Tuning a nanobody against the spore protein Tlp

Our starting design is a 126-residue nanobody that lies against a mostly helical surface of Tlp, a small acid-soluble spore protein from Alkalicoccobacillus.

Target, possibly one domain of the protein: MANPDNRTDNAQKIKEIINHTEQKINETEHFIAAHGDEMDDHDKQDITDKNKRRETSINSLRHEIEDES

Starting nanobody: QVQLQESGGGLVQAGGSLRLSCAASERIDSFLDVGWFRQGPGKEREFAAAIFFLSDDTYYADSVKGRFTISRDNDKNTVYLQMNSLKPDDTAVYYCAARVDKPGDPDLRLFYEFYWGQGTQVTVSS

Structure prediction before any mutation:
């Protein structure tokens, strides 16, 4: 009946999503820091807006993991 | 020391296509990102496209979105910019630039270095 690896697999998958999303935030923030003077304000704002949504998603996922530990 | 060499520029008719290459002197799979930038006559250099090596994401300036595609071939240590539906306004010197984590000692990964190519001219005639 029990499938003990399903719970561990879910938590690990959530952690991987968090890590990948953090990588995207860090990559784009560092790119803007390096090249922002060469970027249109619209392009920078678009990345910034995506990163705000990414942070919200990460915060929700962290609460889900921490409630299950 | 990473060296970048652009190639593939030239004269092309409006509506045509070119593929630019950015060949690196080291393996690119350790790079953080590569971007393509362009400087038109009398203009400041501006961002066109980037590929991010950890996420494998790409990003494009609005001015080229849908017409340009950035890609990489790790086996050839090369990043490409496929440029389609070219317009006279795309006339510029195109530069590739890389951000490289300089690993030799893990403790030295606190910052990265920037490398730029010399540029390749793209001229789009009407």
């Amino acid at each position: 009946m029990a499938n003990p690896d399903n719970r561990t697999d879910n938590a690990q998958k959530i952690k991987e999503i968090i890590n990948h999303t953090e990588q995207k935030i860090n990559e784009t923030e560092h790119f803007i820091a390096a090249h922002g003077d060469e970027m249109d304000d619209h392009d920078k704002q678009d990345i910034t807006d995506k990163n705000k949504r990414r942070e919200t998603s990460i915060n929700s996922l962290r609460h889900e993991i921490e409630d299950e530990s | 020391q990473v060296q970048l060499q652009e190639s593939g520029g030239g004269l092309v008719q409006a509506g045509g296509s070119l593929r630019l290459s950015c060949a690196a002197s080291e393996r690119i799979d350790s790079f953080l990102d590569v971007g393509w930038f362009r400087q038109g006559p009398g203009k400041e250099r501006e961002f066109a496209a980037a590929i991010f090596f950890l996420s494998d994401d790409t990003y494009y300036a609005d001015s080229v979105k849908g017409r340009f595609t950035i890609s990489r071939d790790n086996d050839k240590n090369t990043v490409y910019l496929q440029m389609n539906s070219l317009k006279p306004d795309d006339t510029a010197v195109y530069y590739c630039a890389a951000r490289v984590d300089k690993p030799g000692d893990p403790d030295l990964r606190l910052f990265y270095e920037f490398y730029w190519g010399q540029g390749t001219q793209v001229t789009v005639s009407s």

Residues are numbered sequentially along each chain, not by an antibody scheme. Every structure and every verdict on binding here is computed, not measured.

The binder's D33, F37, F47, A50 and F52 gather around target F31. Its CDR2 loop hydrogen-bonds to target E27 and forms a salt bridge from D57 to target R54. In the framework, R45 pairs with target E38 and W116 rests against target H35 and E38, while CDR3 reaches target H30 and A34. All mutations are in the binder, and each mutant is made from and compared with the parent, the best design so far.

1. Q: In CDR2, L54 makes a backbone hydrogen bond to target E27. In CDR3, R99 lies against target H30, and L108 has no lasting contact. Does L54→I + R99→V + L108→R damage binding?
A: It doesn't; predicted binding improves, and this mutant becomes the parent. I54 keeps the hydrogen bond and adds side-chain contact with target Q23 and E27. V99 only grazes the target, and R108 stays free. Elsewhere, F52 reaches target I47, the F53 backbone bonds to target E27, and D57 pairs with target K50. CDR2 may be better seated, though no single mutation can take the credit.

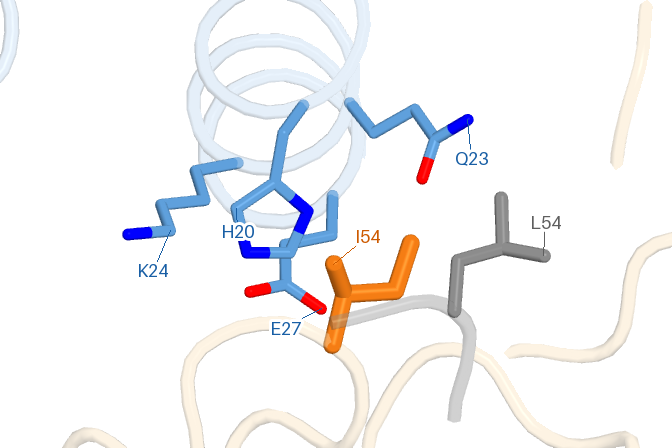
L54→I beside target H20, Q23, K24 and E27, with the old side chain gray, the new one orange and target residues blue. Only one of the repeated predictions is pictured each time, with dashes for its possible hydrogen bonds; the description keeps to bonds found in a majority of the models.

2. Q: In CDR3, D101 and D107 make no steady contact, while Y112 touches target H30. In your view, does D101→A + D107→I + Y112→F make the binder stick better?
A: No, predicted binding is worse. F112 still touches target H30 and the other two remain unengaged, so the contacts don't explain the loss.

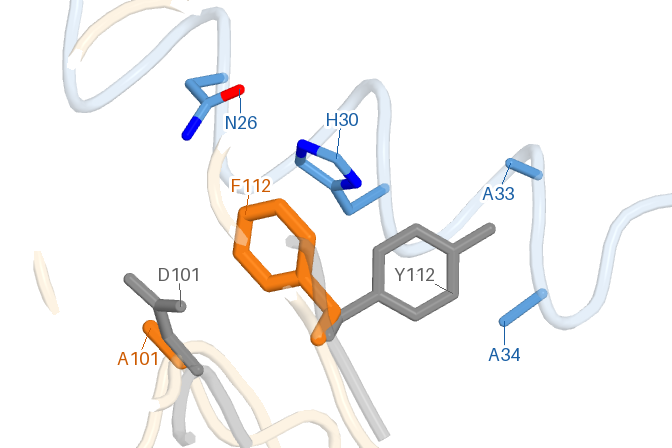
Y112→F and D101→A, with target N26, H30, A33 and A34.

3. Q: L32 in CDR1 brushes target E27 and H30. In CDR2, F53, I54 and S55 all hydrogen-bond to target E27, with I54 also against target Q23 and S55 against target K24. Does L32→D + F53→Y + I54→V + S55→F render the binder less effective?
A: Yes, far less effective in the prediction, which finds no reliable binding arrangement. Phenylalanine cannot make serine's side-chain hydrogen bond and needs much more room, one plausible cause among several.

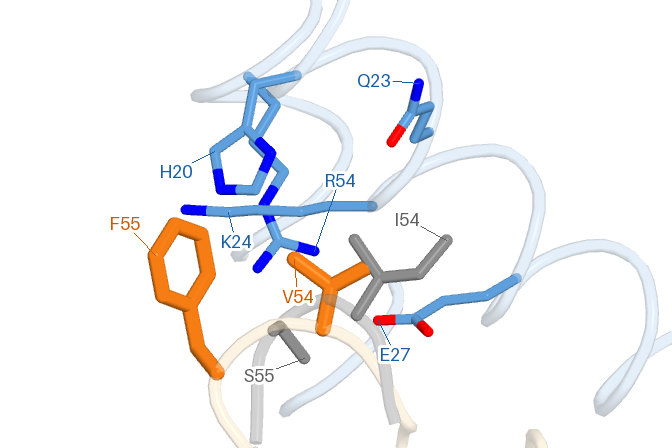
I54→V and S55→F laid onto the parent's pose, near target Q23, K24 and E27.

4. Q: D33 in CDR1 touches target F31, F52 in CDR2 spans target E27, T28, F31 and I47, and F114 in CDR3 covers target A34. Does D33→M + F52→R + F114→I leave binding intact?
A: No, predicted binding is severely impaired, and the binder's placement becomes uncertain. Arginine puts a charge where a ring met nonpolar side chains, which is probably costly, but the other mutations may contribute.

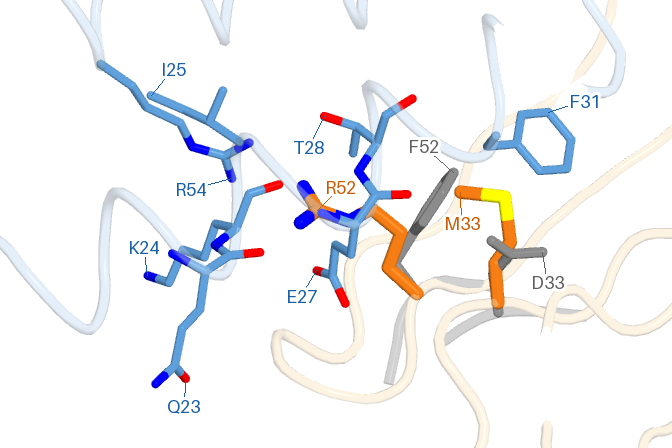
F52→R and D33→M overlaid on the parent's pose, near target E27, T28 and F31.

5. Q: F111 in CDR3 has no persistent contact with the target. Would F111→P compromise the binder's hold?
A: Unlikely; the predicted hold stays about the same, and we keep the parent. P111 makes no steady contact either. The loop appears to tolerate losing the ring and gaining a more constrained backbone here.

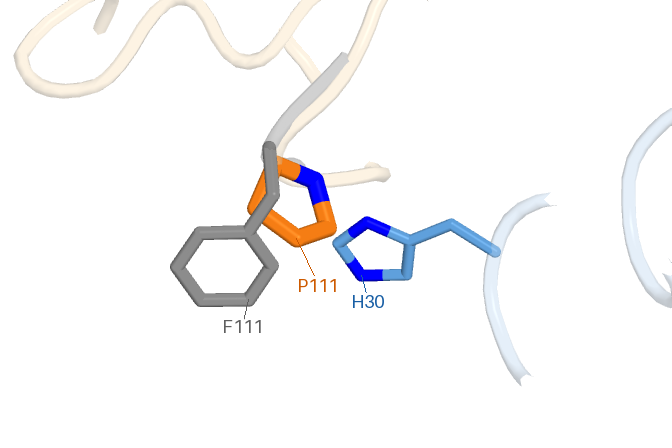
F111→P, with target H30.

6. Q: L32 skims target E27 and H30, F52 lies across target E27, T28, F31 and I47, and F111 is unengaged. What is the impact of L32→G + F52→V + F111→N?
A: Predicted binding strength falls sharply, and no convincing complex emerges. Since position 111 tolerated proline, suspicion falls more on valine covering less surface than the F52 ring, or on glycine loosening CDR1.

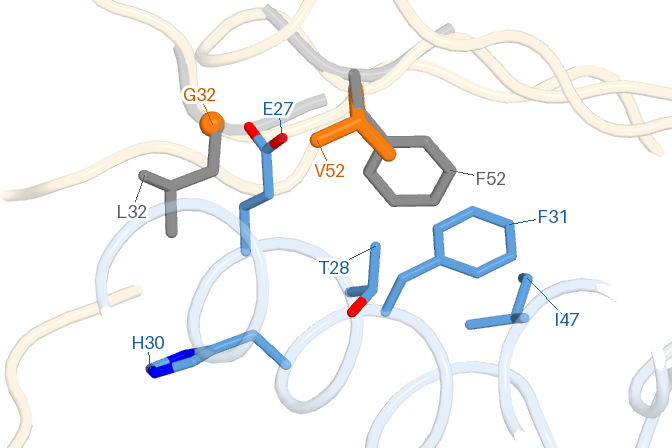
F52→V and L32→G placed on the parent's pose, near target E27, T28, H30, F31 and I47.

7. Q: The F53 backbone bonds to target E27, Y59 in CDR2 rests on target D46 and I47, and F111 has no steady partner. Assess whether F53→E + Y59→N + F111→Q damages binding.
A: It does; predicted binding suffers badly, with no dependable pose. Asparagine offers far less surface to target I47 than tyrosine, and E53 may bring a negative charge too near target E27. This mutant cannot separate those possibilities.

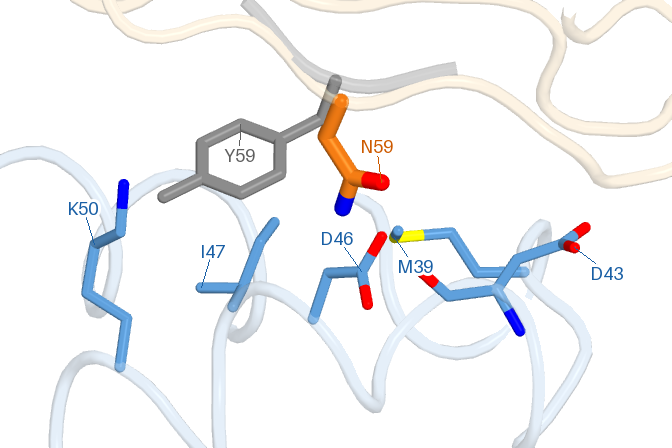
Y59→N laid onto the parent's pose, near target D43, D46, I47 and K50.

8. Q: F53, I54 and S55 hold target E27 through hydrogen bonds, with target Q23 and K24 alongside. Do you think F53→L + I54→V + S55→K helps the binder stick?
A: No, predicted binding is much worse, and the model cannot place the binder with confidence. Lysine might seem a good partner for target E27, but position 55 also adjoins the positive target K24. As in mutant 3, both I54 and the small S55 are replaced, so either loss could matter.

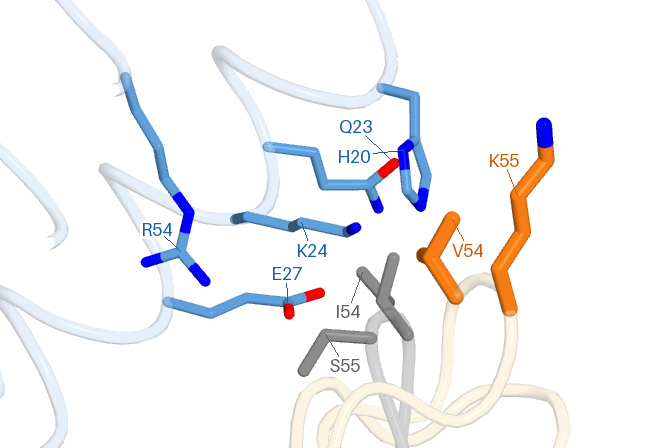
I54→V and S55→K, with target H20, Q23, K24, E27 and R54.

9. Q: The F52 ring contacts target E27, T28, F31 and I47. Does F52→Y make the binder less effective?
A: Yes, it is predicted to be far less effective, with no trustworthy pose. The only addition is a hydroxyl. The likely reading is a snug, largely nonpolar site that lacks either room or a hydrogen-bond partner for it.

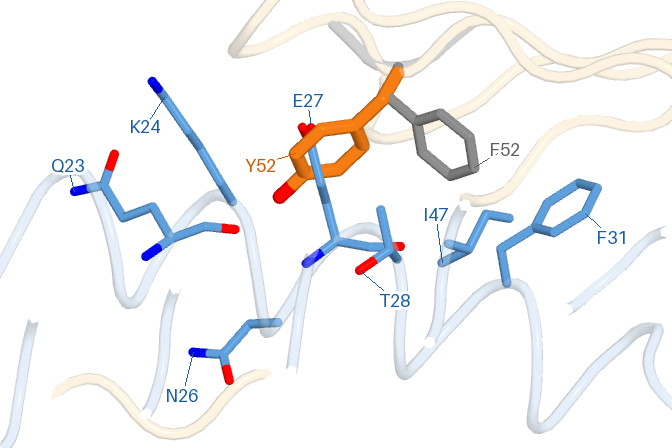
F52→Y overlaid on the parent's pose, near target E27, T28, F31 and I47.

10. Q: D33 sits against target F31. Does D33→F leave binding intact?
A: No, predicted binding is greatly impaired, and no clear docking remains. Aromatic rings often pair well, but binder residues already surround target F31, and another ring probably crowds them.

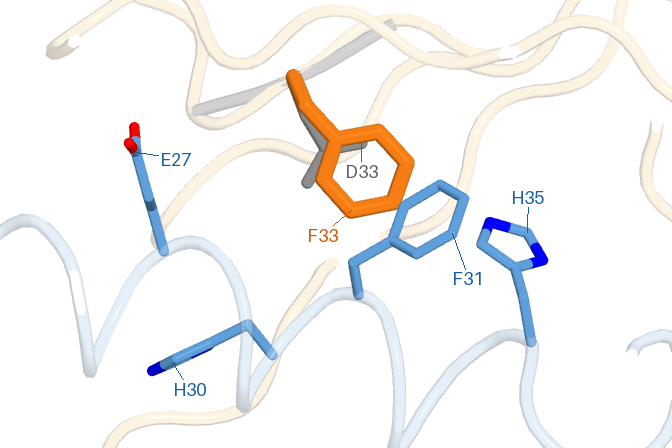
D33→F placed on the parent's pose, near target E27, H30, F31 and H35.

11. Q: L32 lightly touches target E27 and H30, Y112 lies on target H30, and D107 and L110 in CDR3 have no steady partners. Would L32→E + D107→I + L110→R + Y112→F compromise the hold?
A: Unlikely; the predicted hold tightens, and this mutant becomes the parent. E32 settles against target E27 and H30 and hydrogen-bonds to the histidine. R110 forms a salt bridge with target E29, F112 extends to target A33 and A34, and I107 remains free. D107→I and Y112→F also appeared in the weaker mutant 2, so the new polar contacts may explain the gain, although keeping D101 could matter too.

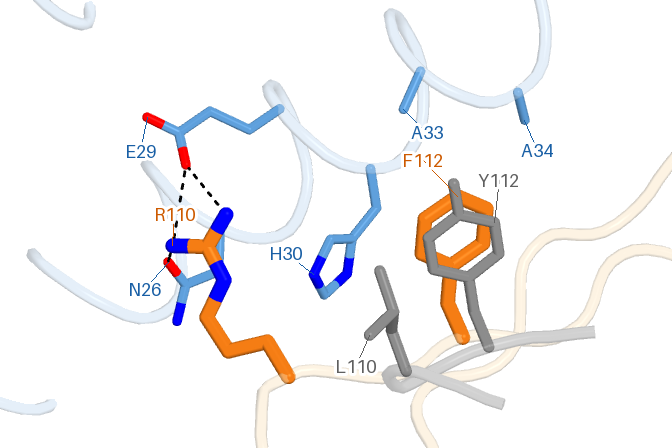
Y112→F and L110→R, with target N26, E29, H30, A33 and A34.

12. Q: E32 bonds to target H30, F52 spans target E27, T28, F31 and I47, Y59 meets target D46 and I47, and F112 covers target H30, A33 and A34. Identify the impact of E32→D + F52→L + Y59→W + F112→L.
A: Predicted binding strength drops steeply, leaving no credible pose. Each mutation broadly preserves chemistry but alters reach or shape, which suggests that fit matters in at least one of these places.

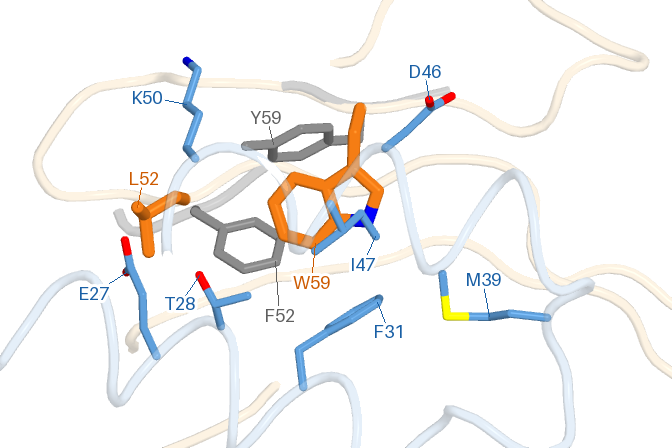
Y59→W and F52→L laid onto the parent's pose, near target E27, T28, F31, D46 and I47.

13. Q: E32 lies against target E27 and H30 and hydrogen-bonds to the latter. Does E32→Q damage binding?
A: It does; predicted binding suffers. Q32 keeps the same contacts, hydrogen bond included, so these alone don't explain it. The two side chains are nearly the same size, so the charge may be what helps, perhaps by making a better partner for the histidine.

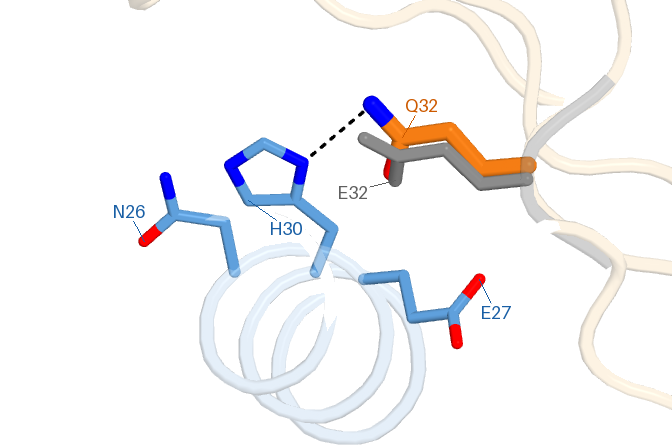
E32→Q, with target N26, E27 and H30.

14. Q: D33 is in contact with target F31. What is your view: does D33→S make the binder stick better?
A: Yes, predicted binding improves, and this mutant becomes the parent. S33 only grazes target F31, while the binder's V99 now rests against that ring. A smaller, uncharged residue probably lets the nonpolar surfaces close up, which also fits the large loss with phenylalanine here.

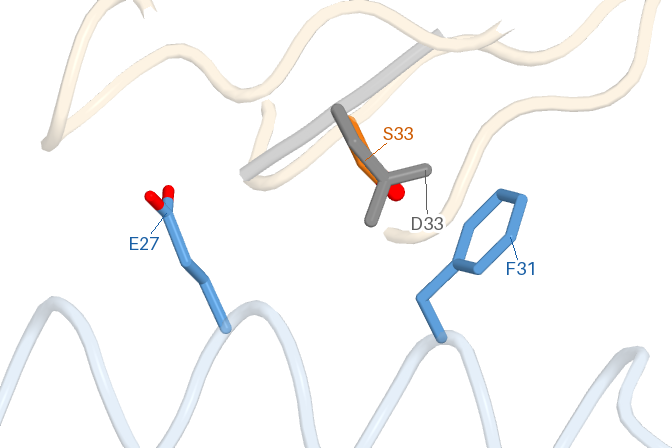
D33→S, with target E27 and F31.

15. Q: F53 bonds through its backbone to target E27, D57 forms salt bridges with target K50 and R54, Y59 lies on target D46 and I47, and V99 meets target F31. Does F53→S + D57→N + Y59→H + V99→G render the binder less effective?
A: Yes, much less effective by prediction, with its position unresolved. Asparagine lacks the charge for the salt bridges, and glycine has no side chain to offer target F31. Both are plausible causes, but neither is isolated.

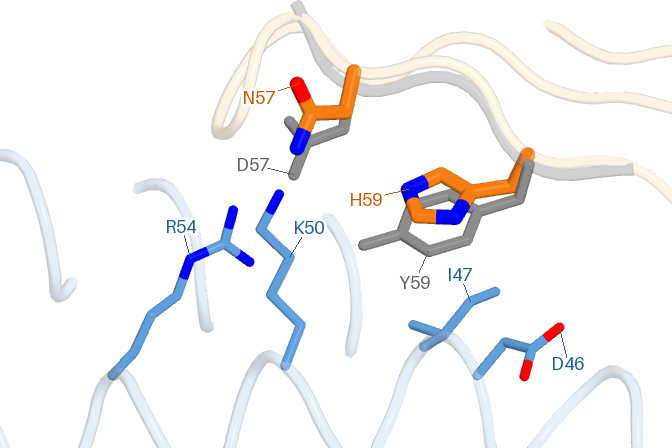
Y59→H and D57→N overlaid on the parent's pose, near target D46, I47, K50 and R54.

16. Q: F52 still contacts target E27, T28, F31 and I47, but the parent now has serine at position 33. Does F52→Y leave binding intact here?
A: No, predicted binding is again heavily impaired, without a reliable pose. The changes since mutant 9 apparently do nothing to accommodate the hydroxyl.

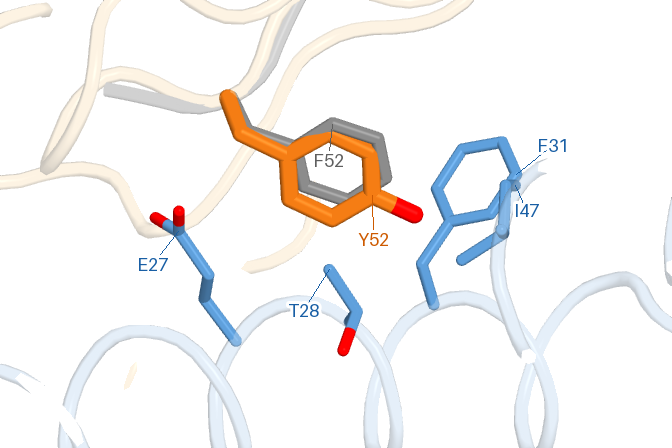
F52→Y placed on the parent's pose, near target E27, T28, F31 and I47.

17. Q: F52 and V99 both touch target F31, while F52 and Y59 both touch target I47. Would F52→D + Y59→T + V99→Q compromise the hold?
A: Yes, the predicted hold is badly compromised, and no well-defined complex forms. Smaller or more polar side chains probably leave this hydrophobic patch poorly covered, and D52 may also repel target E27.

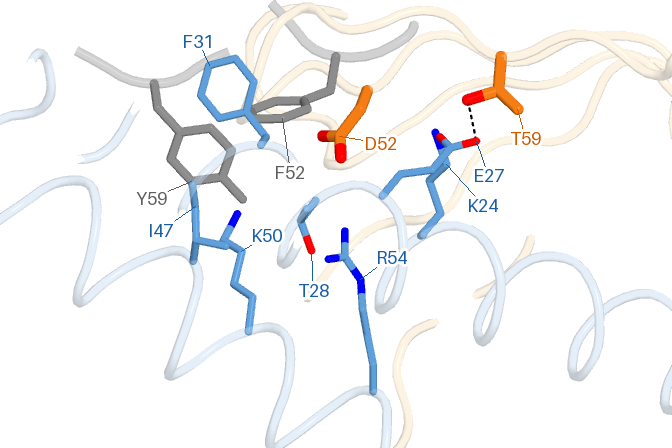
F52→D and Y59→T, with target E27, T28, F31, I47 and K50.

The best design is mutant 14, which carries L32→E + D33→S + L54→I + R99→V + D107→I + L108→R + L110→R + Y112→F. It has a confidently modelled interface and is predicted to bind far better than the start.

Final nanobody: QVQLQESGGGLVQAGGSLRLSCAASERIDSFESVGWFRQGPGKEREFAAAIFFISDDTYYADSVKGRFTISRDNDKNTVYLQMNSLKPDDTAVYYCAAVVDKPGDPIRRRFFEFYWGQGTQVTVSS

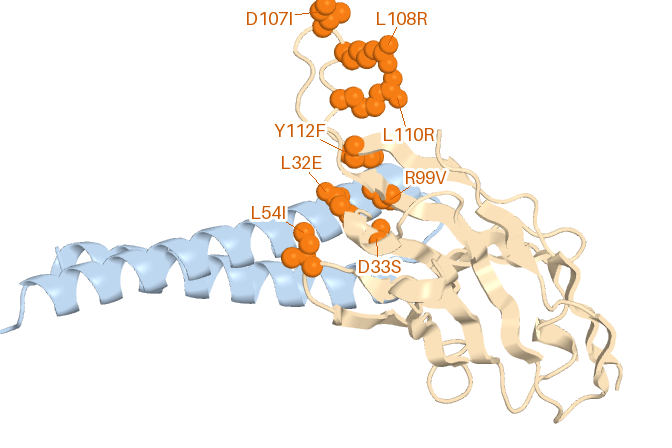
The final complex, with the target pale blue, the binder pale orange and side chains that differ from the start as orange spheres.

So what does this target want? The predictions favor close nonpolar cover of target F31 and I47, supplied by binder F37, F47, A50, F52, Y59 and V99. Phenylalanine at 52 has the strongest support: every mutant replacing it fares far worse, even with tyrosine alone. Position 33 does best with small, neutral serine, and position 32 prefers glutamate to glutamine beside target H30.

Around that core, the favored design hydrogen-bonds to target E27 through binder residues 53 to 55, with a small hydroxyl side chain at 55, and pairs the acidic D57 with target K50 and R54. These positions change only in groups, so their individual preferences are less certain. Binder F112 and F114 cover target H30, A33 and A34. Framework R45 and K65, never varied, form salt bridges with target E38 and D46. The bridge from R110 to target E29 is absent from the final model and appears less dependable.

The predictions argue against bulk at 33, added polarity at 52 and reworking several CDR2 contacts at once. Position 111, away from the interface, tolerates proline but gains nothing from it.